The target is an Smr domain-containing protein from Bacillota.

Target sequence: MKAKTCSICGNDIPERSTRCRYCSSSQPLGARSPVRRKYIYTVNLEVGFPSVVEGLTKLETELLRAEHSGVHLIRVIHGWGSGGVGGKLKEACRVFLRQKVAARQIKSYLPGEDYSRESPAGRRLINRYPKLRGSERSDRYNQGITFVEL

Starting nanobody, numbered sequentially along its chain like the target: DVQLVESGGGLVQAGGSLRVSCAASGRTDIILTVGWFRQAPGKEREFVAAIIEIVDPTYYADSVKGRFTISRDSAKNTVYLQMNSLKPEDTAVYYCAARFSVLPNLLRFGREYQYWGQGTQVTVSS

This is the structural model for those sequences.
């Protein structure tokens, strides 16, 4: 079965989907979406079962790329539990991101467990990036993700 | 800004041991890698060891591997370099330096480090 990545929430959906089953957003079918979704980008750090250092290396590499491509928001998938190094990777990512905020190399980050339209930080993020609203139900309270604002 | 102060240098006989320390103060929350470099009289500064301050992976120059150990105490914002089996060619001023990156392939290059200590002299007599 062929799959594609939802342009709004980043979940894998069937390639011929016209609506994401996770966030209910409309999906273009066919050759071109003219929309450059550079302001929201998803990075999956768990691919390939990396060590913590390998995962942080990918995250820093992707942050550097984002600076050059006009990306404003990154959804980082790092996991949180017993799926390989997920819990250690989550902890390491949060330490790394906190230090990047302190160094003013990123604007902010929001843990997925604090993300919802009902939380002040989640509302502020959604107001700034309204397209997140379509994926809020699938992403809210998700300890396996962190949003990074550049 | 970040301030780095080395201490613990001195004179030691060949075969001996010495531990040097790098105490960080100021904006220590921005440090991601601490490296040790050394410079002998008339030579270029060279990489000795580094530690990434997340999960503490360590890296060593081939010339010191097996003899030197880098470690840290996060509660004290201090990084240590334990130097065992010292040789006269280890004689140098030892510098600690701080870097804002976790990327391991560039940590051997001094130009990647934004803050430097003043150095501590280590002298190994024959």
């Amino acid at each position: 079965m062929k799959a594609k990545t939802c342009s709004i929430c980043g979940n894998d959906i069937p390639e011929r989907s016209t609506r994401c089953r996770y966030c209910s957003s409309s999906q273009p079918l066919g050759a071109r979406s003219p929309v450059r979704r550079k302001y929201i980008y998803t990075v999956n750090l768990e691919v390939g079962f990396p060590s913590v250092v390998e995962g942080l290396t990918k995250l820093e590499t992707e942050l550097l790329r984002a600076e050059h491509s006009g990306v404003h928001l990154i959804r980082v998938i790092h996991g949180w539990g017993s799926g390989g190094v997920g819990g250690k990777l989550k902890e390491a990512c949060r330490v790394f991101l906190r230090q990047k905020v302190a160094a003013r190399q990123i604007k902010s980050y929001l843990p997925g467990e604090d993300y919802s339209r009902e939380s002040p930080a989640g509302r502020r993020l959604i107001n700034r990036y309204p397209k997140l609203r379509g994926s809020e139900r699938s992403d809210r309270y998700n300890q396996g993700i962190t949003f990074v604002e550049l | 800004d970040v301030q780095l102060v080395e201490s613990g240098g001195g004179l030691v006989q060949a075969g001996g041991s010495l531990r040097v320390s790098c105490a960080a103060s100021g904006r220590t929350d921005i440090i991601l890698t601490v490296g040790w470099f050394r410079q002998a009289p008339g030579k270029e500064r060279e990489f000795v060891a580094a530690i990434i301050e997340i999960v503490d992976p360590t890296y060593y120059a081939d010339s010191v591997k097996g003899r030197f150990t880098i470690s840290r105490d996060s509660a004290k914002n201090t990084v240590y370099l334990q130097m065992n089996s010292l040789k006269p060619e280890d004689t140098a001023v030892y510098y600690c330096a701080a870097r804002f990156s976790v990327l391991p392939n560039l940590l051997r290059f001094g130009r990647e480090y934004q803050y430097w200590g003043q150095g501590t002299q280590v002298t190994v007599s024959s």

Every structure here, and every gain, loss or tie in binding, is computed rather than measured.

Q: What happens when the starting nanobody takes E53→L/N105→A, in CDR2 and CDR3?

A: The mutant comes out ahead in the prediction and becomes the baseline. Neither position touches the target steadily, before or after. The only new encounter brings binder R27 near the like-charged target R104, so the contacts do not explain the gain.

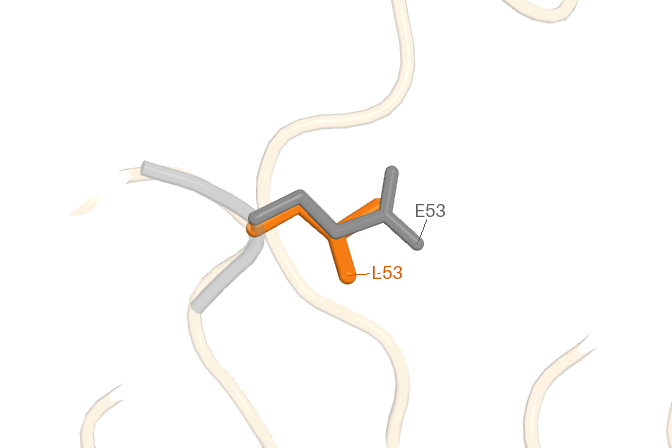
E53→L has no target residue close enough to draw; close-ups show old side chains in gray, new ones in orange and target residues in blue. Each close-up shows one of several predicted models, with close polar atoms joined by dashes; the discussion ignores those that don't recur across predictions.

Q: How does L32→Y, in CDR1, fare?

A: Predicted affinity decreases sharply, and the edit is dropped. Binder L32 rests against F96 and Q99 on a target helix, whereas the tyrosine mutant cannot be placed reliably. A rigid, hydroxyl-bearing ring may fit this spot poorly.

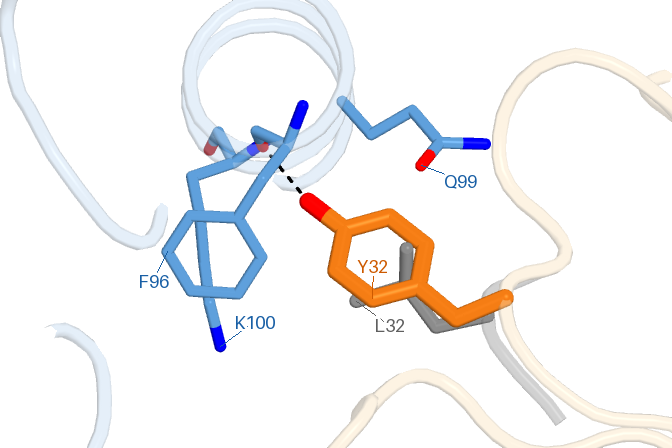
L32→Y with target F96, Q99 and K100.

Q: What does I54→W do in CDR2?

A: It is strongly disfavored by the calculation, so I54 stays. The isoleucine nestles among target L56, A92, V95 and F96, a hydrophobic patch spanning two helices. Tryptophan retains only V95. Binder V55 gains target V53, but binder I30 and P104 lose their hold on target A103 and T57, respectively, suggesting that the bulky ring shifts the nanobody.

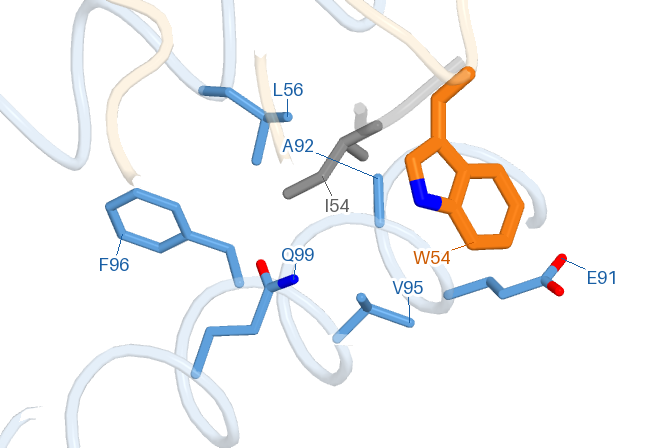
I54→W with target L56, A92, V95 and F96.

Q: What about L32→F/V102→A, in CDR1 and CDR3?

A: This mutant falls far behind in the prediction and is set aside. No dependable pose emerges. Both original residues touch target F96, and binder V102 also meets target L56 and E60, hydrogen-bonding to the latter through its backbone. The ring could crowd the interface or the alanine could leave a hollow; their effects cannot be separated.

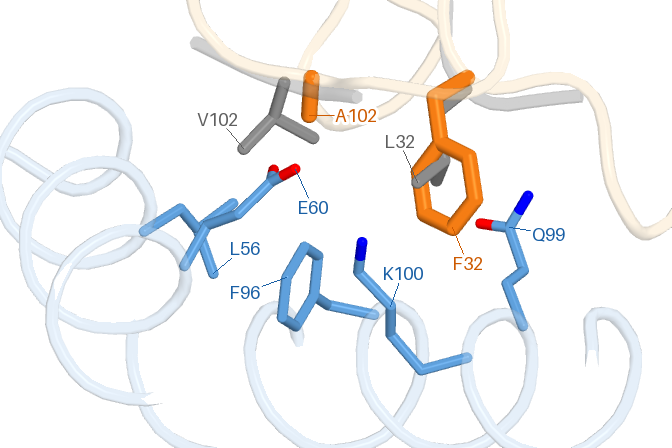
L32→F/V102→A with target L56, E60, F96 and Q99.

Q: What follows from F100→N, in CDR3?

A: The edit is predicted to boost binding and joins the baseline. Binder F100 offers only a backbone hydrogen bond to target K100. Asparagine keeps it, adds a side-chain hydrogen bond to that lysine, and sits against target K100 and A103. A small amide seems to make better use of this partly polar surface than the ring does.

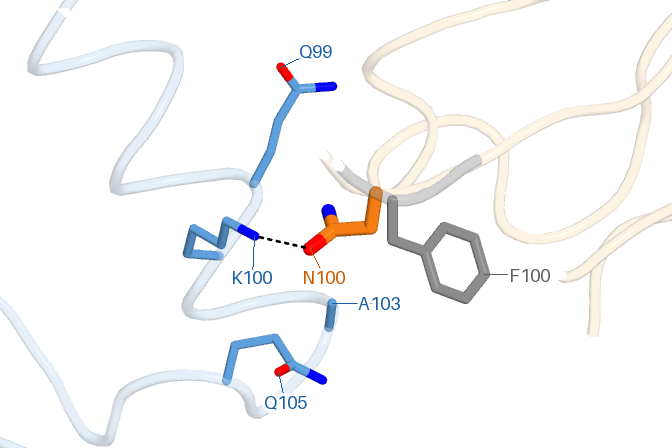
F100→N with target Q99, K100, A103 and Q105.

Q: How does the calculation treat D29→F, in CDR1?

A: It is expected to reduce affinity, and D29 is retained. Either residue hydrogen-bonds to target Q99 through its backbone. Phenylalanine also leans on target A102, while binder N100 slips off target A103. These small shifts do not clearly explain the decline, though aspartate may suit the loop or its exposure to water better.

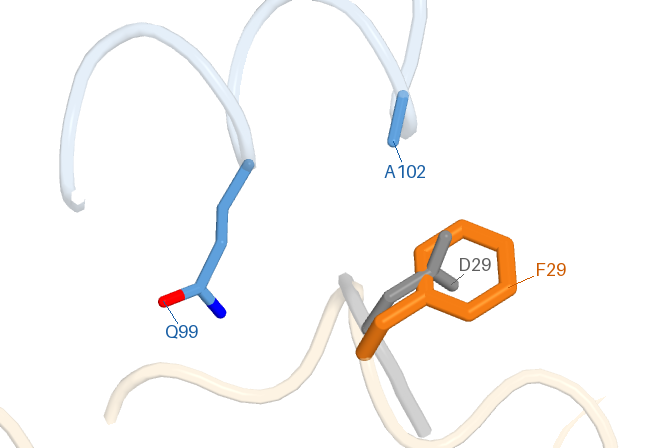
D29→F with target Q99 and A102.

Q: Binder S101, in CDR3, hydrogen-bonds to target E60. What does S101→R do?

A: Predicted affinity drops steeply, leaving the baseline unchanged. Arginine might seem a natural partner for glutamate, yet it only lies against target E60 and L64, losing the serine's bond and bringing its charge near target K100. Binder N100 and L103 gain hydrogen bonds but lose packing on target A103 and T57, respectively. The long, positive side chain probably suits this spot less than a short hydroxyl.

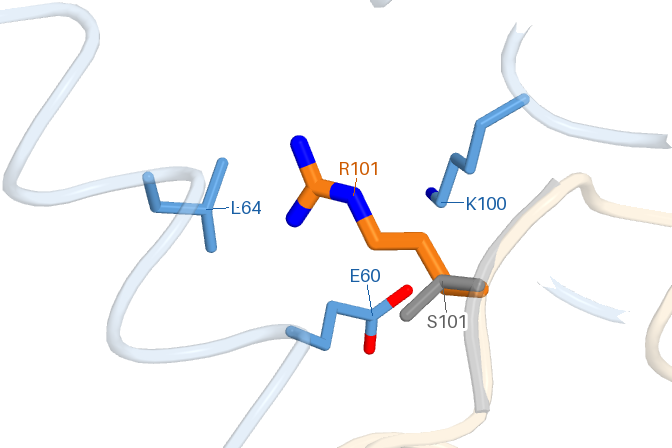
S101→R with target E60, L64 and K100.

Q: What comes of L32→M/P57→A/P104→G, one edit in each CDR?

A: The calculation favors this mutant, and all three edits carry forward. Binder M32 keeps the leucine's contacts with target F96 and Q99 and extends to K100. Binder A57 only grazes target V53, which the proline pressed against, but binder V55 now reaches that valine. Binder G104 gives up the proline's contact with target T57. Methionine's flexible reach is a plausible benefit, though no edit can be credited alone.

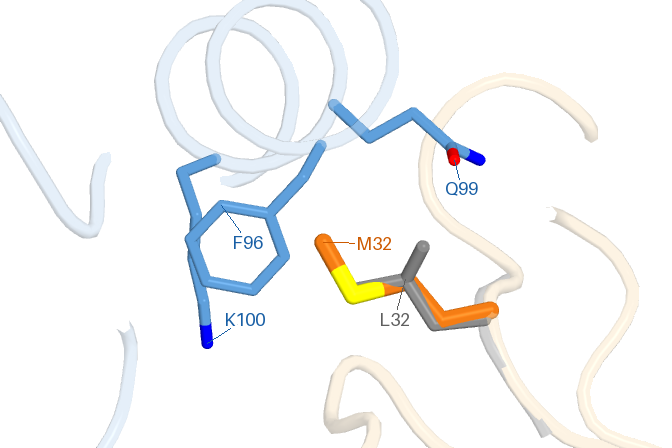
L32→M with target F96, Q99 and K100.

Q: What if G104→P restores that CDR3 proline?

A: Predicted affinity is essentially unchanged, so the baseline keeps glycine. Proline regains target T57, while binder N100 loses target A103. The tie suggests that the previous gain owes more to the edits at binder positions 32 and 57, singly or together.

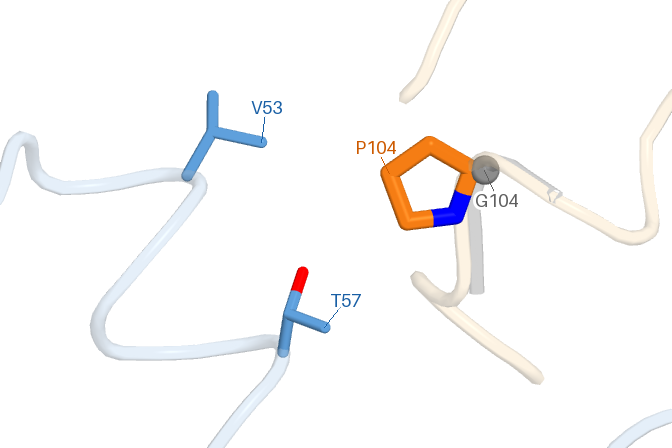
G104→P with target V53 and T57, the old binder laid onto the new pose.

Q: How does I54→V/L103→Y, in CDR2 and CDR3, compare with the baseline?

A: It comes out behind in the prediction and is not kept. Binder Y103 preserves the leucine's contacts with target T57 and E60, spreads to T61 and L64, and hydrogen-bonds to T61 and the E60 backbone. The shorter binder V54, however, holds target A92 and V95 while losing L56 and F96. Underfilling that patch may outweigh the tyrosine's additions, although the tyrosine could carry its own cost.

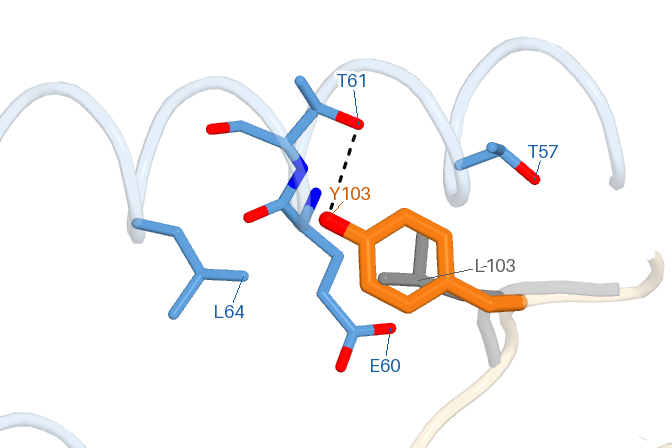
L103→Y with target T57, E60, T61 and L64.

Q: What is the effect of I30→L/I54→H/S101→K, across the three CDRs?

A: The combination is predicted to diminish binding greatly and is discarded. Its position on the target is uncertain. In the baseline, binder I30 touches target A102 and A103, binder I54 fills the hydrophobic patch, and binder S101 bonds to target E60. A polar ring at 54 and a long cation at 101 echo earlier losses, but any of the edits could contribute.

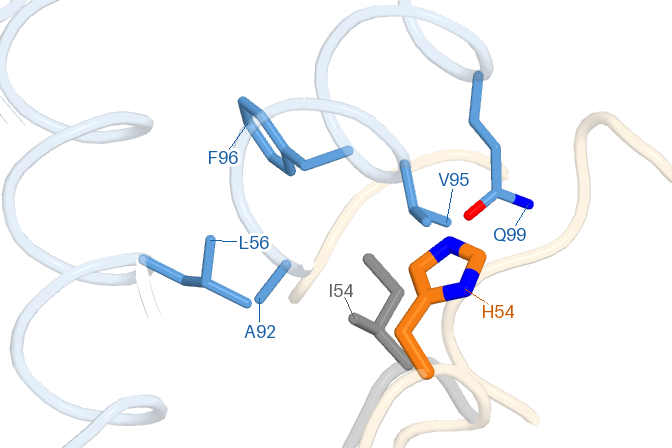
I54→H with target L56, A92, V95 and F96, the mutant laid onto the baseline's pose.

Q: What does G110→L do, farther along CDR3?

A: The prediction is about level, and G110 stays. Neither glycine nor leucine makes lasting contact with the target, so the added hydrophobic group apparently has nothing there to bury itself against.

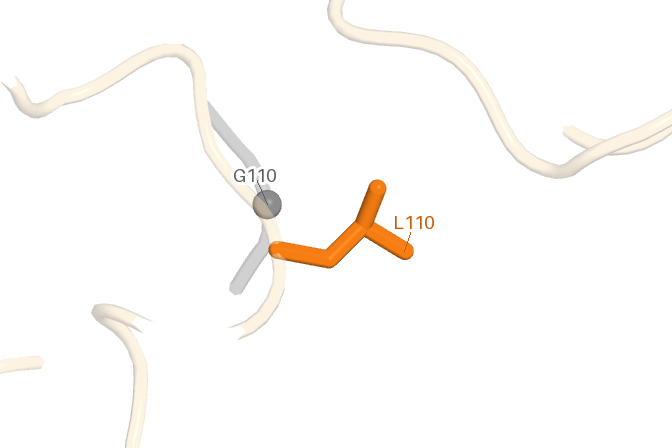
G110→L, with no target residue near enough to draw.

Q: And I54→Y/S101→N, in CDR2 and CDR3?

A: A large loss of affinity is predicted, and neither edit is adopted. Without a trustworthy pose, the new contacts are unknown. Tyrosine may be too bulky for the patch around target V95 and F96, as tryptophan appears to be. Asparagine can form hydrogen bonds, but may not reproduce the serine's geometry at target E60.

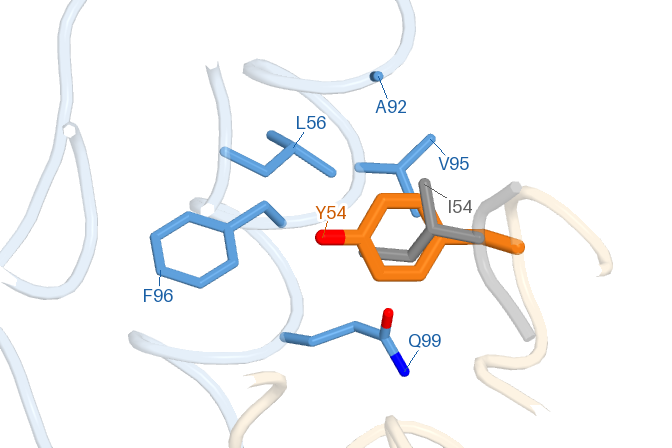
I54→Y with target L56, A92, V95 and F96, the mutant laid onto the baseline's pose.

Q: What happens with the adjacent CDR3 edits V102→N/L103→Y?

A: The calculation heavily disfavors them, and the baseline stands. The model cannot settle on an arrangement for the complex. Since binder Y103 is compatible with a defined pose in an earlier mutant, suspicion falls more on asparagine, which puts a polar amide where valine meets target L56 and F96. That edit is not tested alone, however.

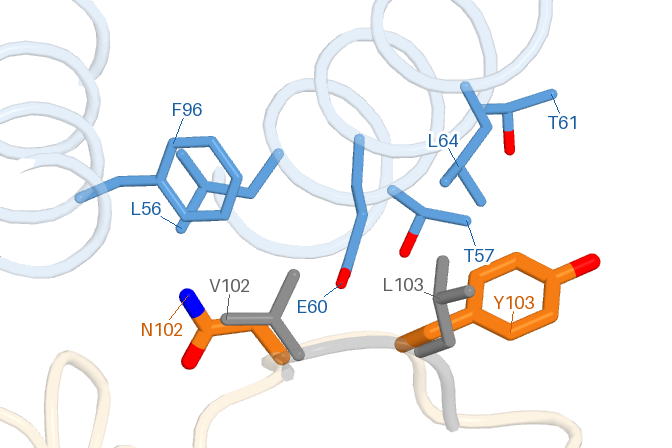
V102→N/L103→Y with target L56, T57, E60 and F96.

Q: Where does A57→N/N100→D/V102→I, in CDR2 and CDR3, land?

A: It roughly ties in the prediction and is not carried forward. Binder N57 makes fuller contact with target V53. Binder D100 keeps its backbone bond to target K100 and gains a bond to Q105 in a target loop, but loses the asparagine's other links to Q99, K100 and A103. Binder I102 retains target L56, F96 and the backbone bond to E60, trading packing on E60 for T57. The edits may each be tolerated, or may offset one another.

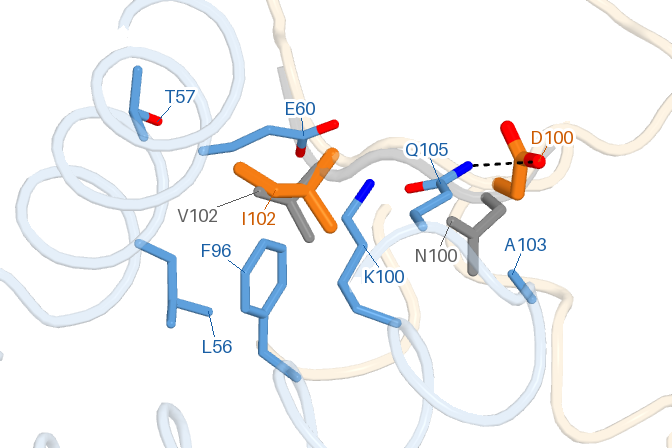
N100→D/V102→I with target L56, T57, F96, K100 and Q105.

Q: What does V34→T change in CDR1?

A: Predicted affinity holds about steady, and V34 remains. Neither residue engages the target consistently, and threonine's similar branched shape probably makes it an easy substitute.

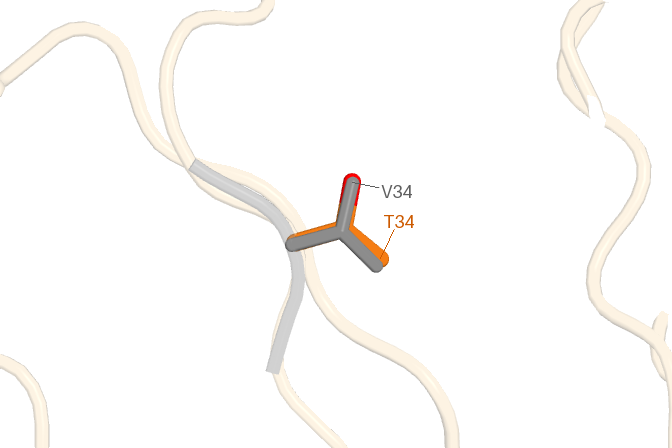
V34→T, with no target residue close enough to show.

Q: What about V34→T/G104→P together?

A: The pair is about neutral in the calculation, so the baseline is retained. Binder T34 still has no stable target contact, and binder P104 again rests on target T57. Together they behave much as each does alone.

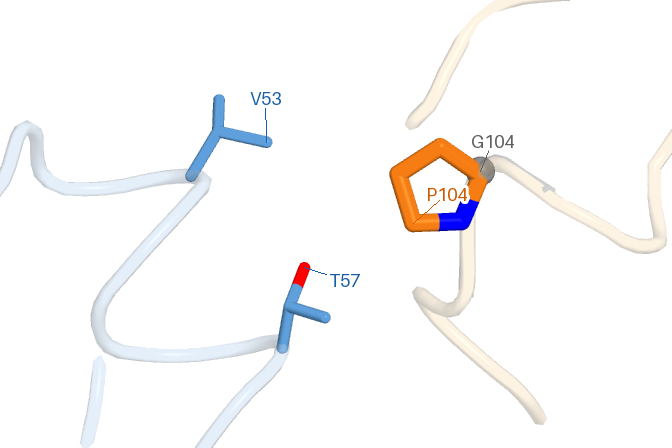
G104→P with target V53 and T57.

Q: How does I30→T/I31→T, in CDR1, turn out?

A: It is expected to reduce affinity severely and is left out. No convincing pose is found. In the baseline, binder I30 covers target A102 and A103, while binder I31 bonds to target Q99 through its backbone. Threonines could weaken the nonpolar packing or alter the loop shape that presents this backbone, and either edit might be responsible.

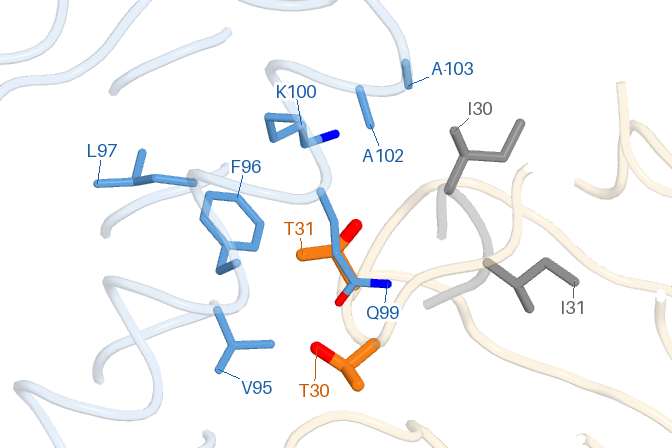
I30→T/I31→T with target F96, Q99, A102 and A103, the mutant laid onto the baseline's pose.

The best design overall carries L32→M/E53→L/P57→A/F100→N/P104→G/N105→A. It comes out far ahead of the starting nanobody in the prediction, with a confidently modelled interface.

Its sequence: DVQLVESGGGLVQAGGSLRVSCAASGRTDIIMTVGWFRQAPGKEREFVAAIILIVDATYYADSVKGRFTISRDSAKNTVYLQMNSLKPEDTAVYYCAARNSVLGALLRFGREYQYWGQGTQVTVSS

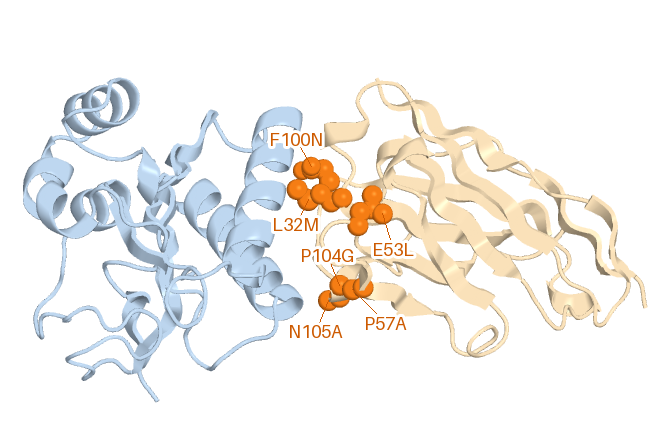
The whole final complex, with the target in pale blue, the binder in pale orange and side chains that differ from the start as orange spheres.

Against this target, the predictions favor aliphatic side chains of moderate size on the hydrophobic surface of two helices. Binder position 54 does best with isoleucine, which reaches target L56, A92, V95 and F96. Valine, or possibly isoleucine, at binder 102 and methionine or leucine at binder 32 also meet target F96. Binder I30, V55 and L103 extend the packing to target A102 and A103, V52 and V53, and T57 and E60, respectively.

Around that core, the predictions favor short polar residues: binder S101 for target E60, binder N100 for target Q99 and K100, and aspartate over phenylalanine at binder 29. The best design also keeps CDR1 backbone bonds to target Q99 and a bond from binder R27 to the backbone of target A102. Binder positions 34, 104 and 110 accept the alternatives tried with little predicted effect.

The clearest things to avoid, judging by single edits, are tyrosine at binder 32, tryptophan at 54 and arginine at 101. Combined edits also caution against other rings at 32 and 54, valine at 54, lysine or asparagine at 101, alanine or asparagine at 102, and threonines at 30 and 31. Extra contacts at the rim do not by themselves raise predicted affinity, so the calculation favors keeping the central fit intact.